Designing a minibinder against ribosomal protein mL49

An arginine on one of the target's strands marks this binding site, with a tyrosine and a leucine nearby and a lysine next in the chain. The target is mL49, a protein of the mitochondrial ribosome's large subunit, here from cypriniform fish. All structures and binding effects below are computed rather than measured, and they may be mistaken.

Target sequence: MNYIVTPPSLPYMIRRSRMHNVPVYSDIKHGNQHSTLLRKVEGDIWALNKDVKEFLLGLLGKEPPTQVNEVTGTIRIKGQFDKELKDWLLKKGF

The starting binder has 94 residues: HRVFRLLTPRFIRRARREFMALLGGGEREKRAFARRYARYFRKELSERGVRVSERKIMQFVEKQVEDNLDPHLDEEDIRAIMRHILELALREAQ

Predicted starting complex, target first:
């Protein structure tokens, strides 16, 4: 009997580094604006962007601005949410 | 995917070093980078019979630097960025 045992599939995937780190980073853009980067997104990055905005809406009471970069598989979120997003991703099975 | 002869592993390693050096650079360094890479890309495209002005390719490079510069870029990211610039230039020529 052959079957694949995987978590429930999402329309996106996030690759971990060789060190098994969730690729969420804090960053400063233009010298003074803190942001959070989600990197190495594969699949439907816009679906992830939507889920991220919904999660942060529940946490903050409003949706922060986000920027999707399909070239590098990156979502940049205005603000510093690296801890919250790491925990959220871990709960999703990443 | 289109194959561009310019994008050898050696070229990408050098491009990553020079791209990442822009994190500490000003507008002068970014413009010099854009001019240098626009010349490389124009040569690659002209060998394929594709004509795009150096100035227009510089604008594509400058935008990609603006959109993508971050401390976590790896060679895979740089390759994706460089391929994207070449694809934009091809589209411009049509």
């Amino acid at each position: 009997m052959n079957y694949i045992v995987t978590p429930p599939s999402l329309p996106y995937m996030i690759r971990r580094s060789r060190m098994h780190n969730v690729p969420v980073y804090s960053d400063i853009k233009h010298g003074n604006q803190h942001s959070t980067l989600l990197r190495k997104v594969e699949g439907d990055i816009w679906a992830l962007n939507k889920d991220v905005k919904e999660f942060l809406l529940g946490l903050l009471g409003k949706e922060p601005p986000t920027q999707v970069n399909e070239v590098t598989g990156t979502i940049r979120i205005k603000g510093q949410f690296d801890k919250e997003l790491k925990d959220w991703l871990l709960k999703k099975g990443f | 995917h289109r194959v561009f002869r310019l994008l050898t592993p050696r070229f990408i390693r050098r491009a990553r070093r020079e791209f990442m050096a822009l994190l500490g650079g000003g507008e002068r360094e970014k413009r010099a980078f854009a001019r240098r890479y626009a010349r490389y890309f124009r040569k690659e495209l002209s060998e394929r019979g594709v004509r795009v002005s150096e100035r227009k390719i510089m604008q594509f490079v400058e935008k990609q630097v603006e959109d993508n510069l971050d401390p976590h870029l790896d060679e895979e990211d740089i390759r994706a960025i460089m391929r994207h610039i070449l694809e934009l230039a091809l589209r411009e020529a049509q």

At the outset, binder N68, on helix 3, hydrogen-bonds to target N69. In the following loop, D70 touches target L37 and pairs with R39, while H72 rests against target Y25 and R39. Binder D74, E76 and D77 form salt bridges with a basic patch made of target R15, R39 and K40. Further along helix 4, I81 and H84 meet target T72 and V71, respectively. Each variant is built from and compared with the reference, the best design so far. Mutations always refer to the binder.

1. D74W is predicted to be strongly deleterious. In the reference, this loop aspartate forms a salt bridge with target K40; with tryptophan, the binder cannot be placed reliably on the target. Losing the negative charge and adding a bulky ring could each contribute. The starting design remains the reference.

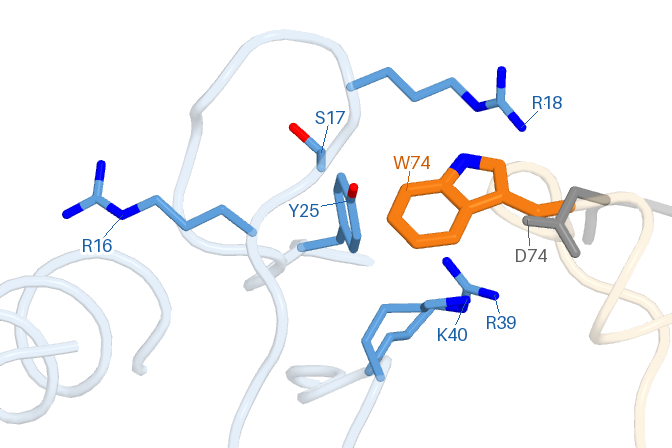
D74W near target Y25, R39 and K40, with the old side chain in gray, the new one in orange and target residues in blue. Each close-up shows one of several predicted models, with close polar atoms joined by dashes; the description keeps to bonds found in a majority of the models.

2. With H72Y, L73A and I81V together, predicted affinity increases greatly. Y72 keeps the histidine's contacts with target Y25 and R39, including the backbone hydrogen bond to R39. It also reaches target L37 and hydrogen-bonds to the backbone of S26. Position 73 only grazes target R39 before and after, and the smaller V81 loosens the contact with target T72. Elsewhere, binder E66 gains a salt bridge with target K29, and D77 settles against target T72. Tyrosine is a plausible source of the gain, but this variant cannot separate the mutations. All three enter the reference.

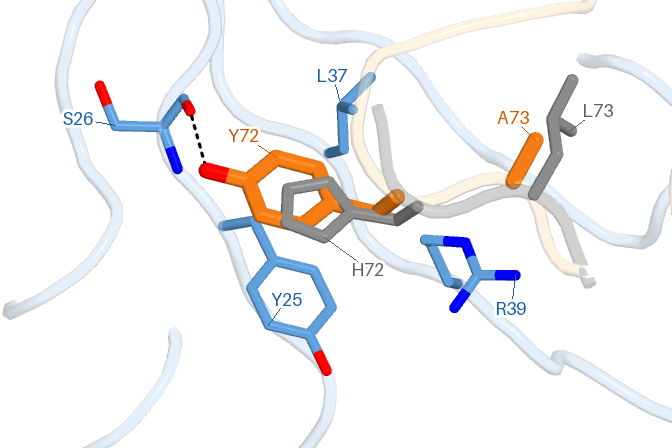
H72Y and L73A, shown with target Y25, S26, L37 and R39.

3. Y72L scores far below the reference, and no dependable bound arrangement emerges. Leucine is hydrophobic, but it lacks both the flat ring that lies against target Y25, L37 and R39 and the hydroxyl that can reach the S26 backbone. Hydrophobicity alone seems insufficient here, and Y72 stays.

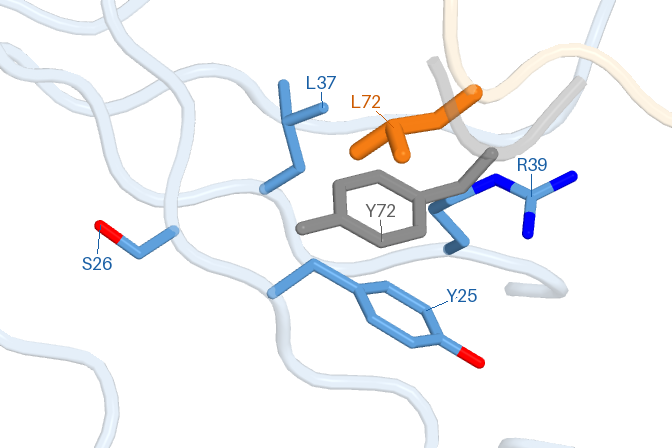
Y72L among target Y25, S26, L37 and R39.

4. D77G causes a large decrease in predicted affinity. This helix 4 aspartate bridges to target R39 and K40 and touches target T72, whereas the glycine variant has no reliable docked position. Glycine removes the charged side chain and also tends to destabilize helices, so both the interface and its support may suffer. D77 is retained.

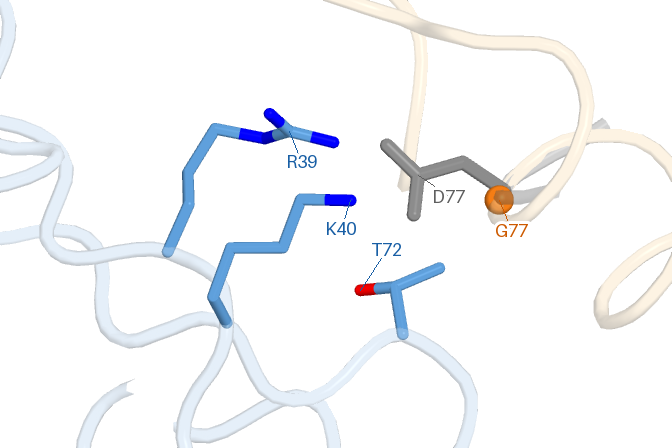
D77G beside target R39, K40 and T72.

5. E87R is predicted to be about neutral. Neither side chain makes a lasting contact with the target from this part of helix 4, which probably explains why a full charge reversal is tolerated. The reference keeps E87.

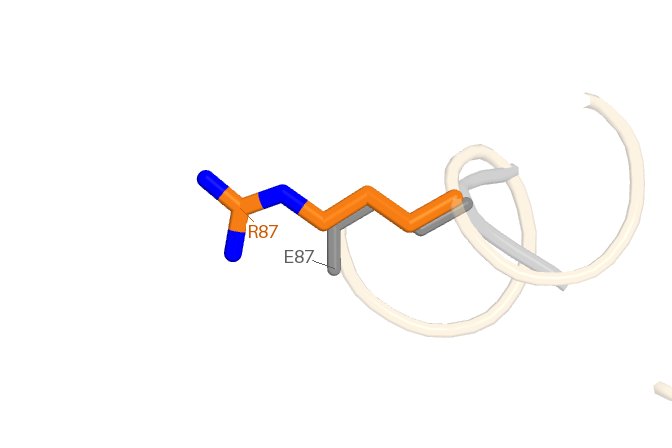
E87R, with no target residue close enough to be drawn.

6. The combination of E66I, D70M and Y72L scores far below the reference and yields no trustworthy complex. Isoleucine cannot keep the salt bridge from E66 to target K29, methionine replaces the aspartate lying against target L37, and leucine again removes the tyrosine ring. Because Y72L alone gives a large predicted loss, little can be inferred about the other two mutations. None is kept.

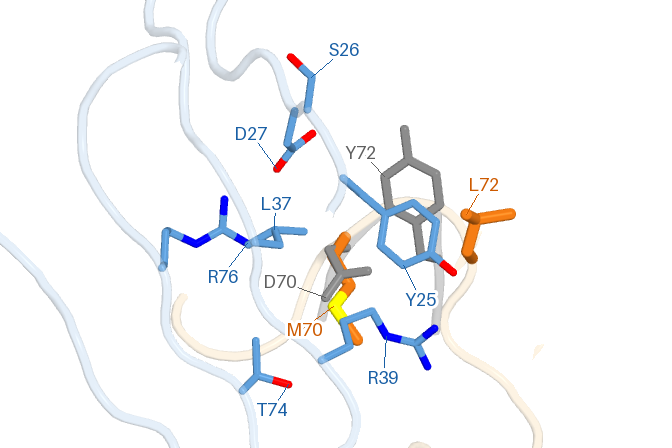
Y72L and D70M near target Y25, S26, D27, L37 and R39.

7. For K30I, predicted affinity decreases. The lysine, on binder helix 2, only brushes target H30, and isoleucine makes no steady contact. Further away, binder E66 loses its salt bridge and backbone hydrogen bond to target K29, while D67 gains a backbone hydrogen bond to target N69. The effect may be indirect, since the local contacts explain little. K30 remains.

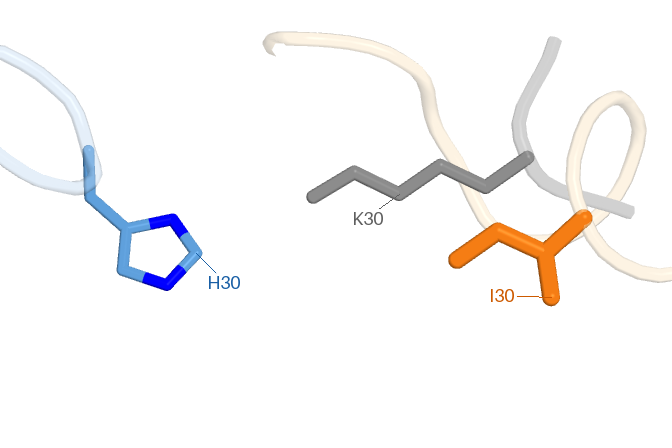
K30I with target H30.

8. D70N is predicted to be beneficial. Both side chains lie against target L37, and binder A80 now touches target V71. The aspartate's original salt bridge with target R39 is already absent from the reference, so its charge may have little to offer. A neutral amide of similar size could sit more comfortably beside a leucine and near the acidic target D27. N70 joins the reference.

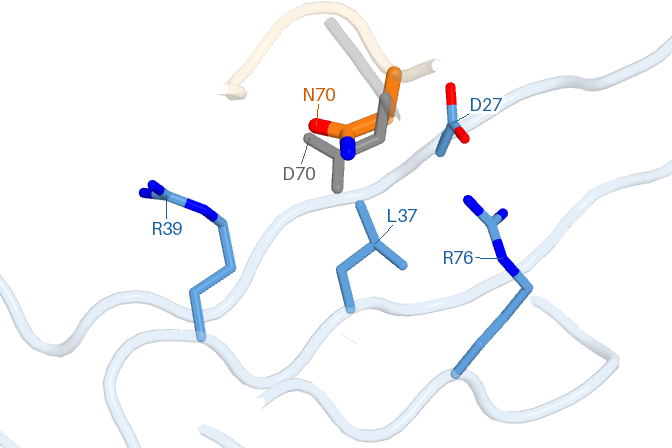
D70N with target D27, L37, R39 and R76.

9. Y72H, which restores the starting residue, scores below the reference. Histidine still meets target Y25 and R39 and keeps the backbone hydrogen bond to R39, but it loses the contact with L37 and the hydrogen bond to S26. This isolates a benefit of tyrosine, probably its longer reach and hydroxyl, and suggests that H72Y contributes to the gain in variant 2. Y72 is kept.

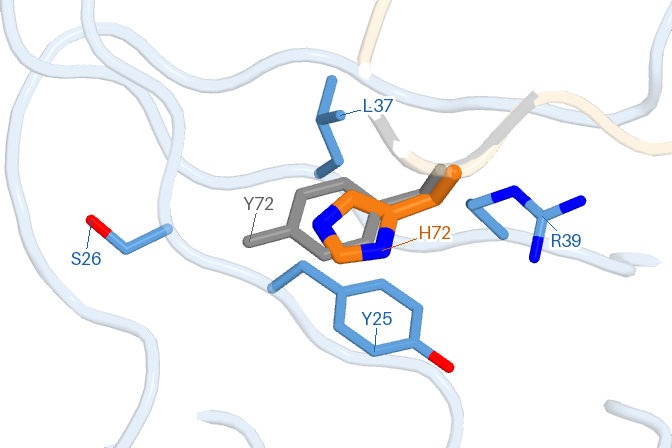
Y72H with target Y25, S26, L37 and R39.

10. Predicted affinity decreases sharply with Y72N. Like histidine, asparagine retains target Y25 and R39 while giving up L37 and S26, so the contacts alone do not explain its larger penalty. Taken with leucine, the result suggests that an aromatic ring matters, perhaps by offering a broad face to the target's tyrosine and arginine. The reference is unchanged.

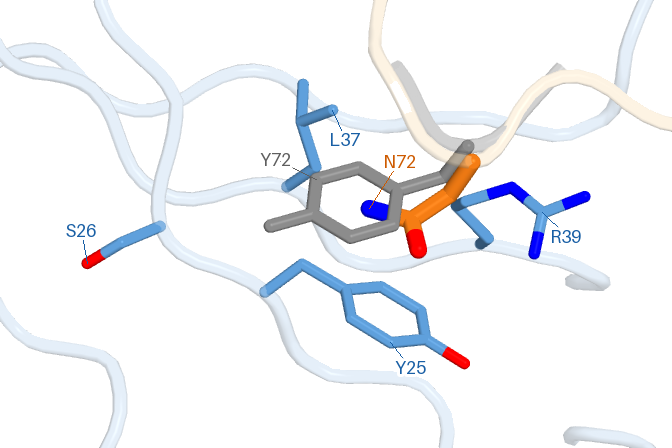
Y72N in the space beside target Y25, S26, L37 and R39.

11. N70Q is predicted to be deleterious. Glutamine offers the same amide on a longer side chain and still touches target L37. Binder P71 gains contact with target D27, while E66 loses both its bonds to target K29. The extra length may shift the loop, although these changes do not establish a cause. N70 stays.

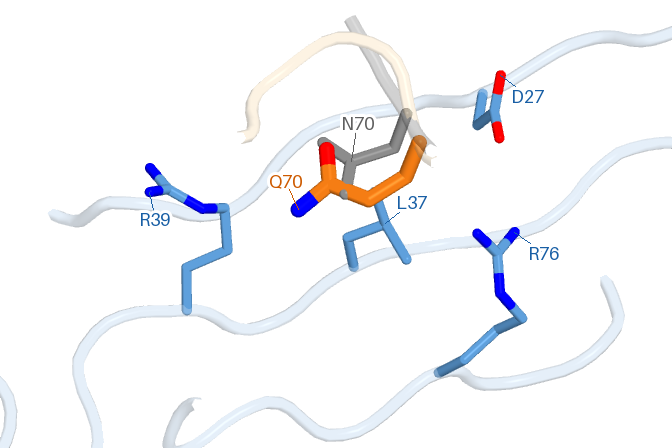
N70Q near target D27, L37, R39 and R76.

12. L69P brings a large decrease in predicted affinity. The loop leucine makes only glancing contact with target D27 and R76. Proline gains a backbone hydrogen bond to R76, and binder P71 meets D27, but N70 leaves target L37 and E66 lets go of target K29. Proline restricts the backbone and probably reshapes the loop at a cost that the new bond cannot repay. L69 is retained.

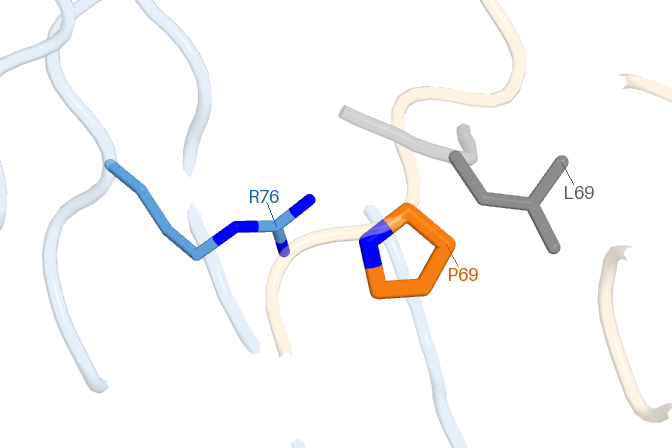
L69P beside target R76.

13. D74K scores far below the reference, leaving the binder's placement uncertain. In the current reference, the aspartate pairs with both target R39 and K40. Lysine removes those attractions and would present a positive charge to positive neighbors, a likely source of repulsion. The mutation is dropped.

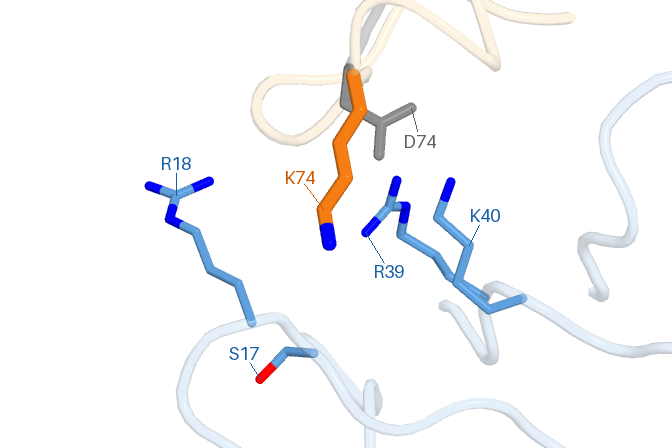
D74K, laid onto the earlier design's pose, with target S17, R18, R39 and K40.

14. Together, R14S, E66Q and N70L are predicted to be strongly deleterious, and no convincing bound structure results. R14, on helix 1, has no steady target contact, though it could matter to the binder's fold. E66Q removes the charge that pairs with target K29, and N70L places a nonpolar side chain where the amide meets target L37. No single mutation can be blamed, and all are discarded.

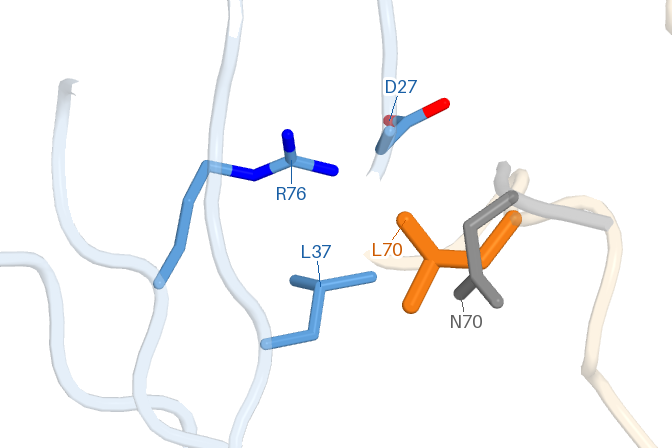
N70L with target D27, L37 and R76.

15. With D74E, predicted affinity decreases. Glutamate preserves the salt bridges to target R39 and K40, but binder D77 loses its bridge to K40 and its contact with target T72, which instead hydrogen-bonds to binder N68. The longer acid may disturb how D74 and D77 share the basic patch. Alongside the tryptophan and lysine results, this suggests that both charge and length matter, and D74 stays.

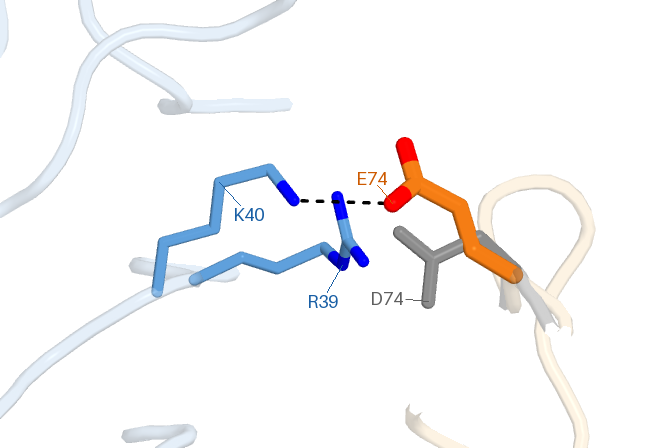
D74E next to target R39 and K40.

16. N68S scores above the reference. Serine keeps the hydrogen bond from helix 3 to target N69, binder D67 adds a backbone hydrogen bond to the same residue, and P71 comes against target D27. The smaller side chain may let this end of the helix approach more closely. Binder E66 loses its bonds to target K29, so that loss, also seen in variants 7, 11 and 12, does not always lower predicted affinity. S68 enters the reference.

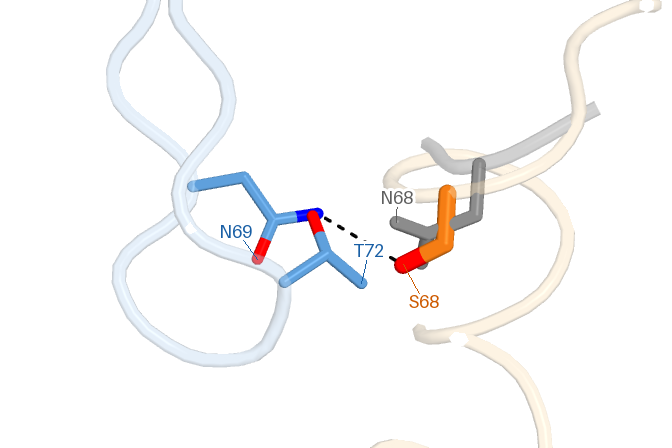
N68S with target N69 and T72.

The best design overall is variant 16, which carries N68S, D70N, H72Y, L73A and I81V. It scores far above the starting design, and its interface is modelled with confidence.

Final sequence: HRVFRLLTPRFIRRARREFMALLGGGEREKRAFARRYARYFRKELSERGVRVSERKIMQFVEKQVEDSLNPYADEEDIRAVMRHILELALREAQ

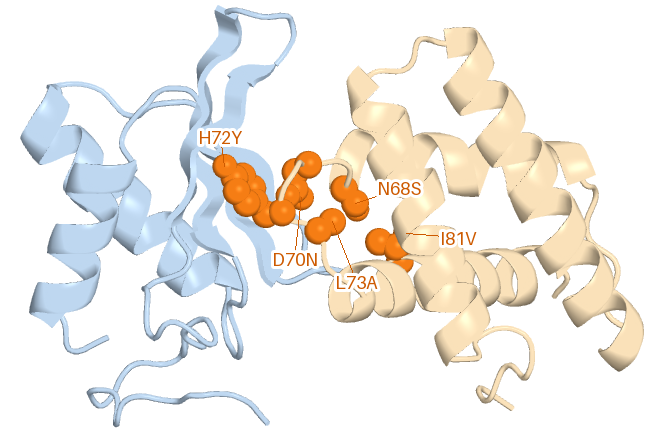
The whole final complex, with the target in pale blue, the binder in pale orange and side chains that differ from the start as orange spheres.

Against this target, the predictions favor a binder with tyrosine at position 72, its ring against target Y25, L37 and R39 and its hydroxyl within reach of the S26 backbone. They also favor aspartates at 74 and 77, facing target R39 and K40. Binder E76 extends this acidic cluster to target R15, though it is never varied. Short, neutral, polar side chains are preferred on the way into the loop: serine at 68 for target N69 and asparagine at 70 beside target L37. Binder A80 and H84 cover target V71 but are also untested, and the separate value of A73 and V81 is unknown.

The predictions disfavor replacing Y72, especially with a nonaromatic residue, and putting a bulky, positive or longer acidic side chain at 74. They also argue against glycine at 77, proline at 69, glutamine at 70 and isoleucine at 30. Even mutations that preserve the local chemistry can be predicted to weaken binding, so side-chain length deserves attention alongside charge.